A nanobody against a strand and helix of PmrI

A glutamine midway along a strand of PmrI, a polymyxin resistance protein from Gammaproteobacteria, offers a binder both its backbone and its side chain. The starting nanobody engages both, and reaches across to a neighbouring helix. All structures and binding effects described here are computed rather than measured.

Target sequence: MRSSILAPQGAFNLHGSLLPKYRGRAPLNWVLVNGESETGVTLHRMIGRADAGDIVAQQSVAIGADDVALTLHRRLCTAASELLGQALPAIREGNIAGARAG

Starting nanobody: DVQLVESGGGLVQAGGSLRVSCAASGRTSSIHEMGWFRQAPGKEREFVAAIQKPGDGSYYADSVKGRFTISRDSAKNTVYLQMNSLKPEDTAVYYCAASTTWIRYLQMREETANYWGQGTQVTVSS

Residues are numbered sequentially along each chain, not by an antibody scheme. The glutamine is the target's Gln58. The binder's CDR3 loop pairs its backbone with the strand at Val56, Gln58 and Ser60, and touches the helix at Gln86, Ala87 and Ala90. CDR1 lies near the target's Glu38, Ser60 and Ala62. Each mutant is made from, and compared with, the best design so far, called the baseline.

R27E reverses the charge of the binder's Arg27, which rests against the target's Ala62. The predicted effect is that binding gets much weaker. The mutant cannot be placed reliably on the target. Repulsion from the target's Glu38, in the same region, may contribute, since the small contact with alanine hardly explains so large a loss.

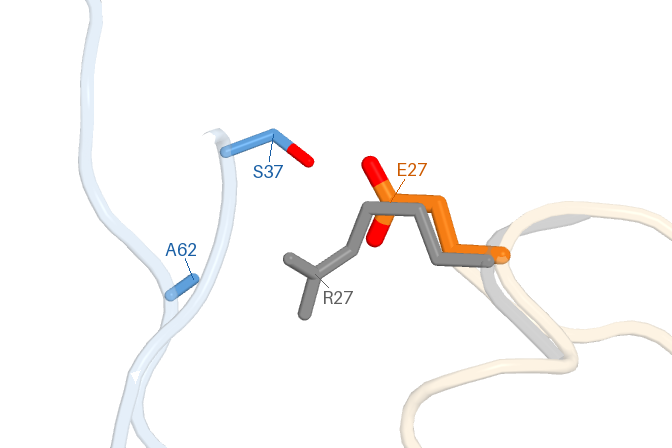
R27E near the target's Ser37 and Ala62, with the old side chain gray, the new one orange and target residues blue. Dashes in these pictures mark polar contacts in a single prediction; only those that persist from model to model count as bonds in the text.

R104F and L106Y put aromatic rings into CDR3. The binder's Arg104 lies against the target's Val56, pairs with its backbone and hydrogen-bonds to the backbone of Ile55, while Leu106 touches Ala90. Together the changes are predicted to render the binder far less potent. No dependable arrangement of the complex emerges. Phenylalanine lacks arginine's charge and donor groups, and tyrosine may crowd the helix, but their effects cannot be separated.

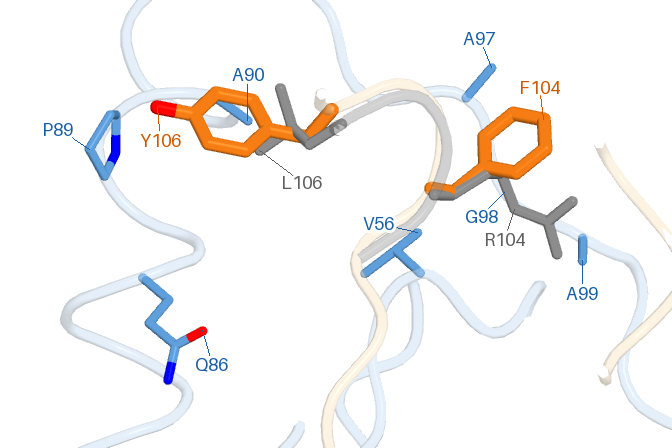
R104F and L106Y with the target's Val56, Gln86, Ala90 and Gly98.

W102L shrinks the binder's Trp102, which covers the target's Ile55, Val56 and Gln58 and hydrogen-bonds to Gln58 through both backbone and side chain. For predicted binding, the change is strongly detrimental. The binder's position becomes uncertain. Leucine is hydrophobic too, but probably cannot replace the indole's broad face and hydrogen-bond donor.

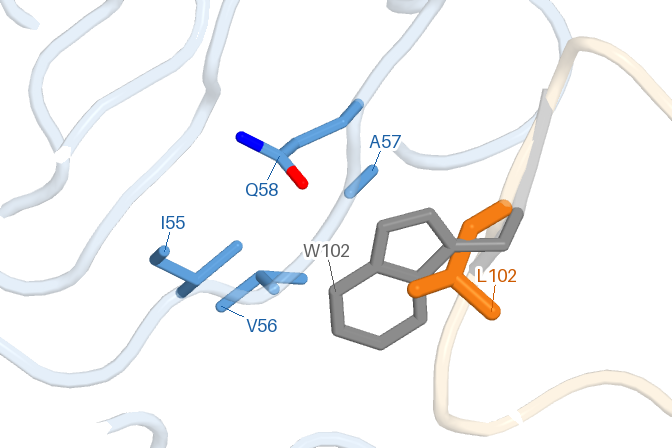
W102L beside the target's Ile55, Val56 and Gln58.

R27N and S29T alter the binder's Arg27, against the target's Ala62, and Ser29, which hydrogen-bonds to Glu38. Their predicted effect is weaker binding. The model gives no trustworthy contacts. Threonine keeps the hydroxyl while asparagine gives up length and charge, though either change could be responsible.

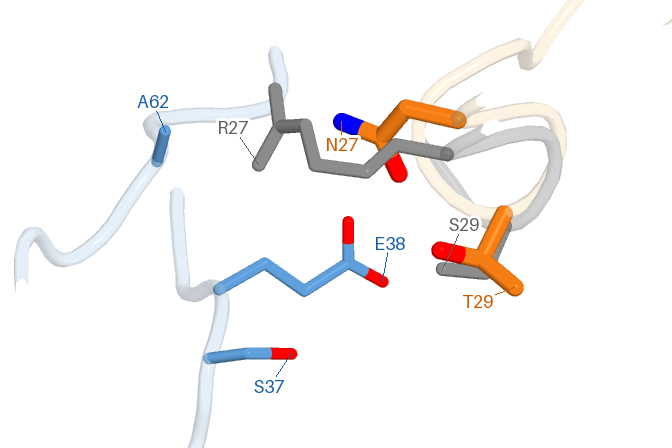
R27N and S29T near the target's Ser37, Glu38 and Ala62.

R104E places an acid where the binder's Arg104 meets the target's Ile55 and Val56. It is expected to make the binder less potent. How this mutant would sit is unresolved. A plausible reason is that backbone carbonyl oxygens welcome a positive group and repel a carboxylate.

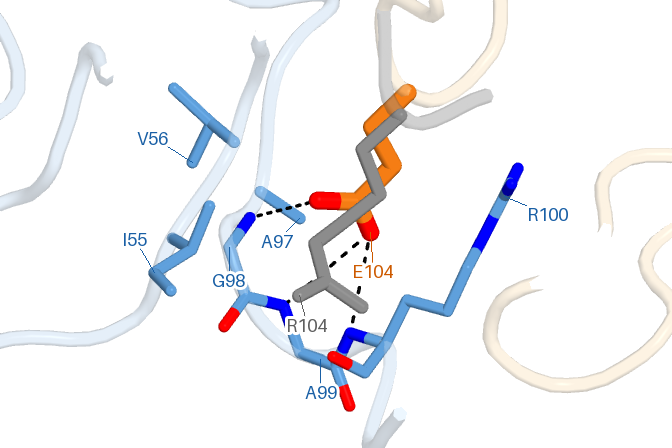
R104E with the target's Ile55, Val56, Gly98 and Ala99.

W102Y tries another aromatic residue in place of the binder's Trp102, over the target's Ile55, Val56 and Gln58. For binding, this is predicted to be detrimental. Again no bound arrangement is convincing. Taken with the leucine result, this suggests that the site favors the size and shape of the indole itself. The baseline is still the starting design.

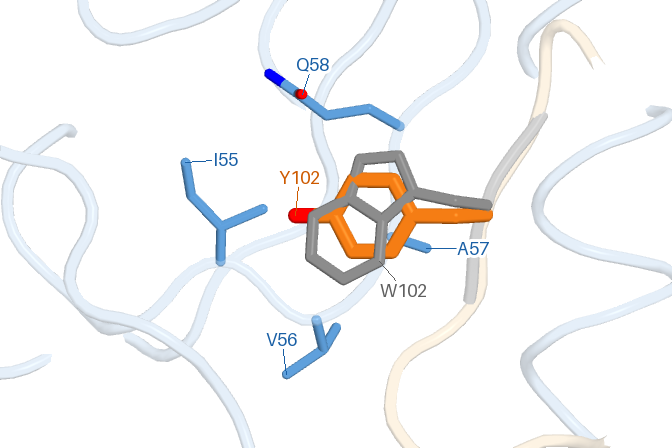
W102Y against the target's strand from Ile55 to Gln58.

S30Y, T100S and T101V come together. The binder's Ser30 hydrogen-bonds through its backbone to the target's Glu38 and Ser60, Thr100 pairs with the Ser60 backbone, and Thr101 both touches and hydrogen-bonds to Gln59. Binding is expected to get weaker. Ser100 preserves the pairing. Tyr30 leans on Glu38 and Ala62 but keeps only the bond to Ser60, and Val101 touches Gln59 without bonding to it. The new packing may not repay the lost polar contacts, though no single change can be blamed.

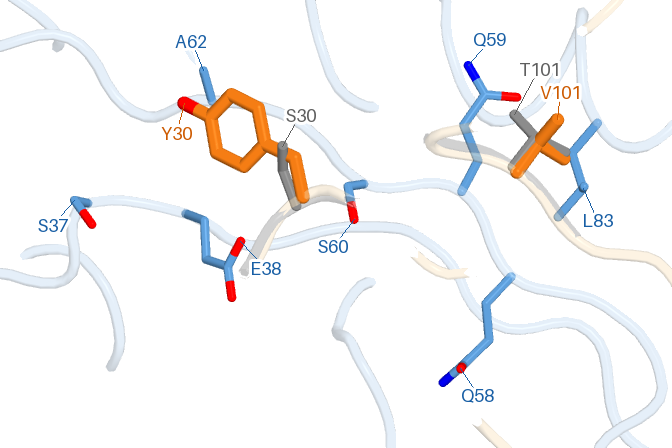
S30Y and T101V with the target's Glu38, Gln59, Ser60 and Ala62.

T101M lengthens the binder's Thr101, whose partner is the target's Gln59. The change is predicted to render the binder more potent. Met101 gives up the hydrogen bond but stays against Gln59 and extends to Glu82, Leu83 and Gln86 on the helix. The binder's Thr100 picks up hydrogen bonds to Gln59, while Ile103 leaves the target's Ile96. A long, flexible, nonpolar side chain seems to bridge strand and helix where threonine falls short. This mutant becomes the baseline.

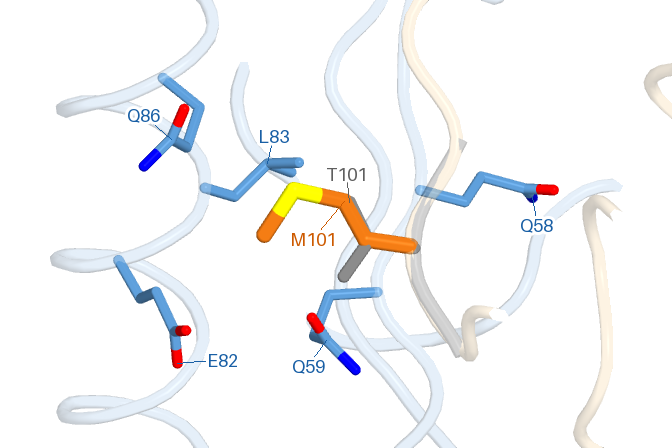
T101M among the target's Gln59, Glu82, Leu83 and Gln86.

R104Y replaces the binder's Arg104, beside the target's Ile55 and Val56, with a polar ring. In the prediction it is detrimental to binding. Tyr104 keeps its contacts with Val56 and spreads onto the target's Gly98, Ala99 and Arg100, but loses the bond to Ile55. Wider packing apparently does not substitute for a flexible, positively charged side chain, and the change is dropped.

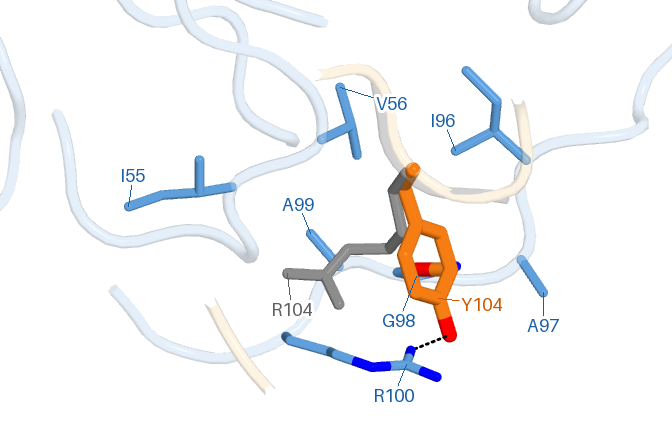
R104Y with the target's Val56, Gly98, Ala99 and Arg100.

S29F and M101I change the binder's Ser29, bonded to the target's Glu38, and Met101, which spans Gln59 and the helix. The predicted effect is much weaker binding. Phe29 lies against Glu38 without a hydrogen bond, and Ile101 reaches only Gln59 and Leu83. The binder's Ile103 regains Ile96, but Ser30 loses its bond to Glu38 and Thr100 its bonds to Gln59. Both a ring beside an acid and a shorter reach toward the helix could be costly. Neither change is kept.

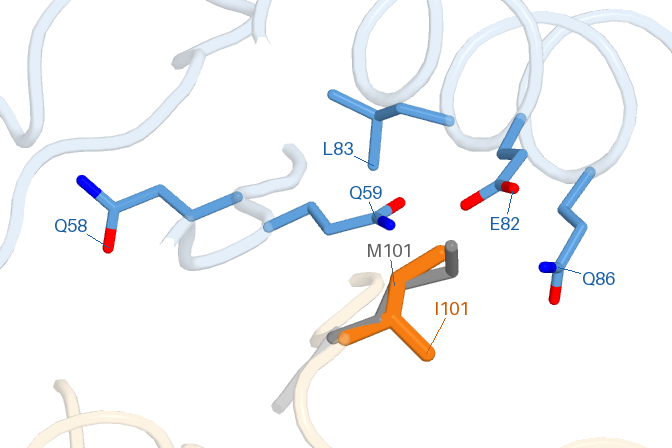
M101I beside the target's Gln59, Glu82, Leu83 and Gln86.

R27Q, H32T and T100Y act on the binder's Arg27, now only grazing the target's Ala62, His32, hydrogen-bonded to Ser60, and Thr100, bonded to Gln59 and Ser60. They are expected to leave the binder far less potent. Gln27 finds no lasting partner, Thr32 scarcely reaches Ser60, and Tyr100 retains only the backbone pairing. The binder's Ser29 also lets go of Glu38. This broad loss of contact probably explains the result, and the baseline stands.

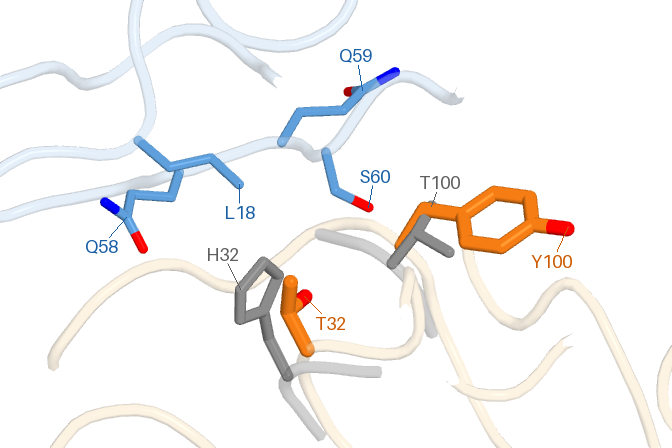
T100Y and H32T with the target's Gln58, Gln59 and Ser60.

S30V adds a branched side chain at the binder's Ser30, whose backbone bonds to the target's Glu38 and Ser60. For modelled binding, it is detrimental. Val30 keeps the bond to Ser60, loses that to Glu38 and adds no packing, although the binder's Arg27 gains contacts with Ser37 and the Ile63 backbone. Valine may be too short to offer anything in return for the lost bond, and it is not retained.

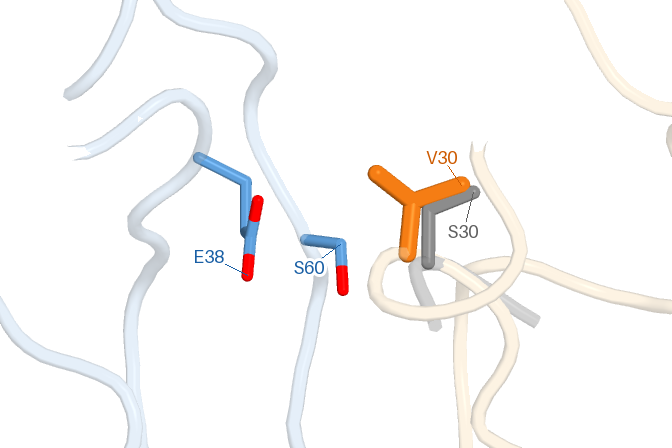
S30V near the target's Glu38 and Ser60.

S30L and H32L replace the binder's Ser30, bonded to the target's Glu38 and Ser60, and His32, bonded to Ser60. The expected effect is that binding gets stronger. Leu30 also loses Glu38, but holds Ser60 and reaches Ala62. Leu32 trades a hydrogen bond for packing along Gln58, Gln59 and Ser60, and the binder's Thr100 adds a backbone bond to Ser60. The leucines may help by covering the strand and sheltering its hydrogen bonds from water. They share the credit, and both enter the baseline.

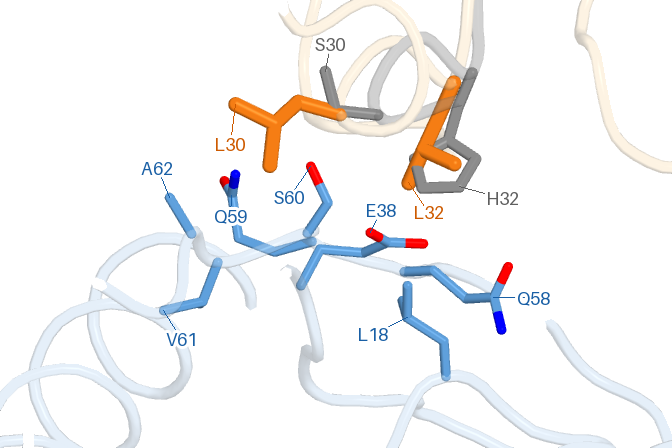
H32L and S30L along the target's strand from Gln58 to Ala62.

L32I moves the branch point of the binder's Leu32, which lies on the target's Gln58, Gln59 and Ser60. It is predicted to render the binder less potent. Ile32 touches the same residues, but the binder's Trp102 loses its side-chain bond and packing with Gln58 and gains contact with Ala57. Branching close to the backbone seems to disturb the tryptophan's fit, so leucine stays.

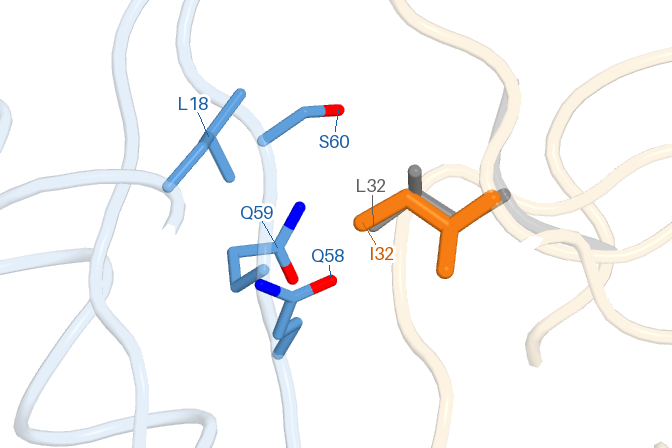
L32I with the target's Leu18, Gln58, Gln59 and Ser60.

I103Y enlarges the binder's Ile103, seated against the target's Ala57, Gln86 and Ala87. For binding, the change is computed to be detrimental. Tyr103 exchanges Ala87 for Leu83, while the binder's Leu106 leaves Ala90 and Thr100 loses its bonds to Gln59. The ring is probably too bulky for the space between strand and helix and displaces the loop. Isoleucine remains.

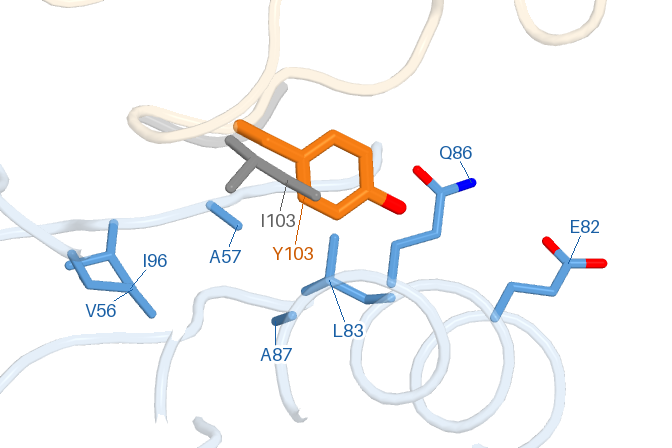
I103Y among the target's Ala57, Leu83, Gln86 and Ala87.

S29G, T100K and Y105G combine changes in both loops. The binder's Ser29 touches and bonds to the target's Glu38, Thr100 bonds to Gln59 and Ser60, and Tyr105 only brushes Asn95. Binding is predicted to get stronger. Both glycines make only faint contact, and Lys100 keeps the backbone bonds to Ser60 while losing those to Gln59. These contacts do not explain the gain, which may come from loop flexibility or added positive charge. All three changes join the baseline.

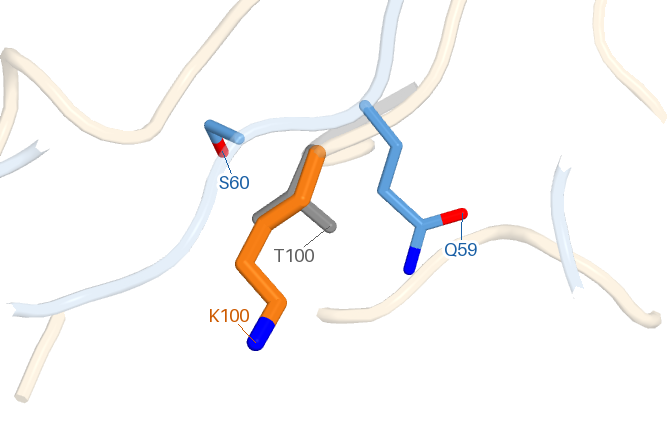
T100K beside the target's Gln59 and Ser60.

R104K swaps one basic residue for another. The binder's Arg104 now bonds to the backbones of the target's Ile55, Val56 and Gly98 and lies against Val56, Gly98 and Ala99. The change is predicted to leave the binder about as potent as before. Lys104 keeps only the Val56 contacts, while the binder's Leu30 gains contact with Glu38. Since glutamate and tyrosine fare worse here, positive charge may matter more than arginine's particular hydrogen bonds. With nothing gained, arginine stays.

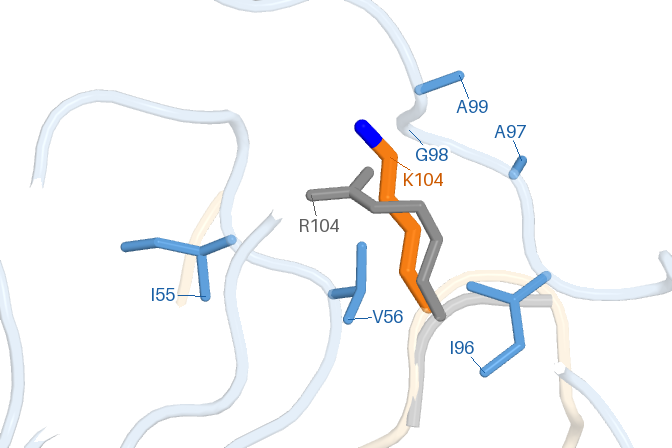
R104K with the target's Ile55, Val56, Gly98 and Ala99.

The best design overall carries S29G, S30L, H32L, T100K, T101M and Y105G. It is predicted to bind far better than the starting nanobody, and its interface is modelled with confidence.

Final nanobody: DVQLVESGGGLVQAGGSLRVSCAASGRTGLILEMGWFRQAPGKEREFVAAIQKPGDGSYYADSVKGRFTISRDSAKNTVYLQMNSLKPEDTAVYYCAASKMWIRGLQMREETANYWGQGTQVTVSS

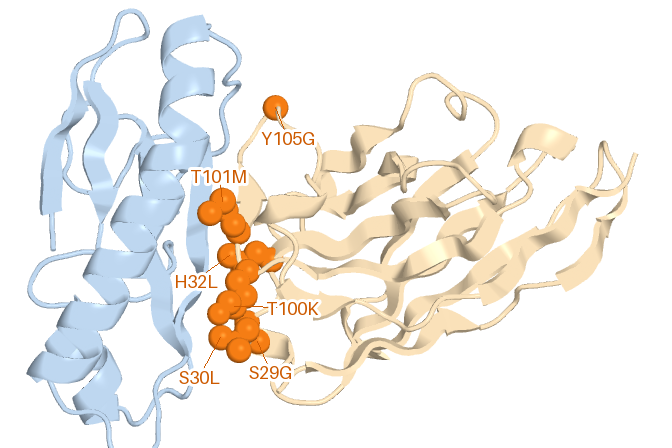
The final complex, with the target pale blue, the binder pale orange and side chains that differ from the start as orange spheres.

The predictions favor a binder whose positions 100, 102 and 104 pair backbone to backbone with the target's Ser60, Gln58 and Val56. Around this core, they favor tryptophan at 102 over Ile55 and Gln58, a long, flexible methionine at 101 reaching the helix, a compact isoleucine at 103, and arginine or lysine at 104. In CDR1 they favor the leucine pair at 30 and 32 covering the strand, and retaining Arg27, which in the final model bonds to the backbones of the target's Ser37 and Ile63. Glycines at 29 and 105 and lysine at 100 are supported only as a set. The predictions disfavor acids at 27 and 104, leucine or tyrosine at 102, tyrosine at 103 or 104, and side chains that branch close to the backbone at 30 and 32.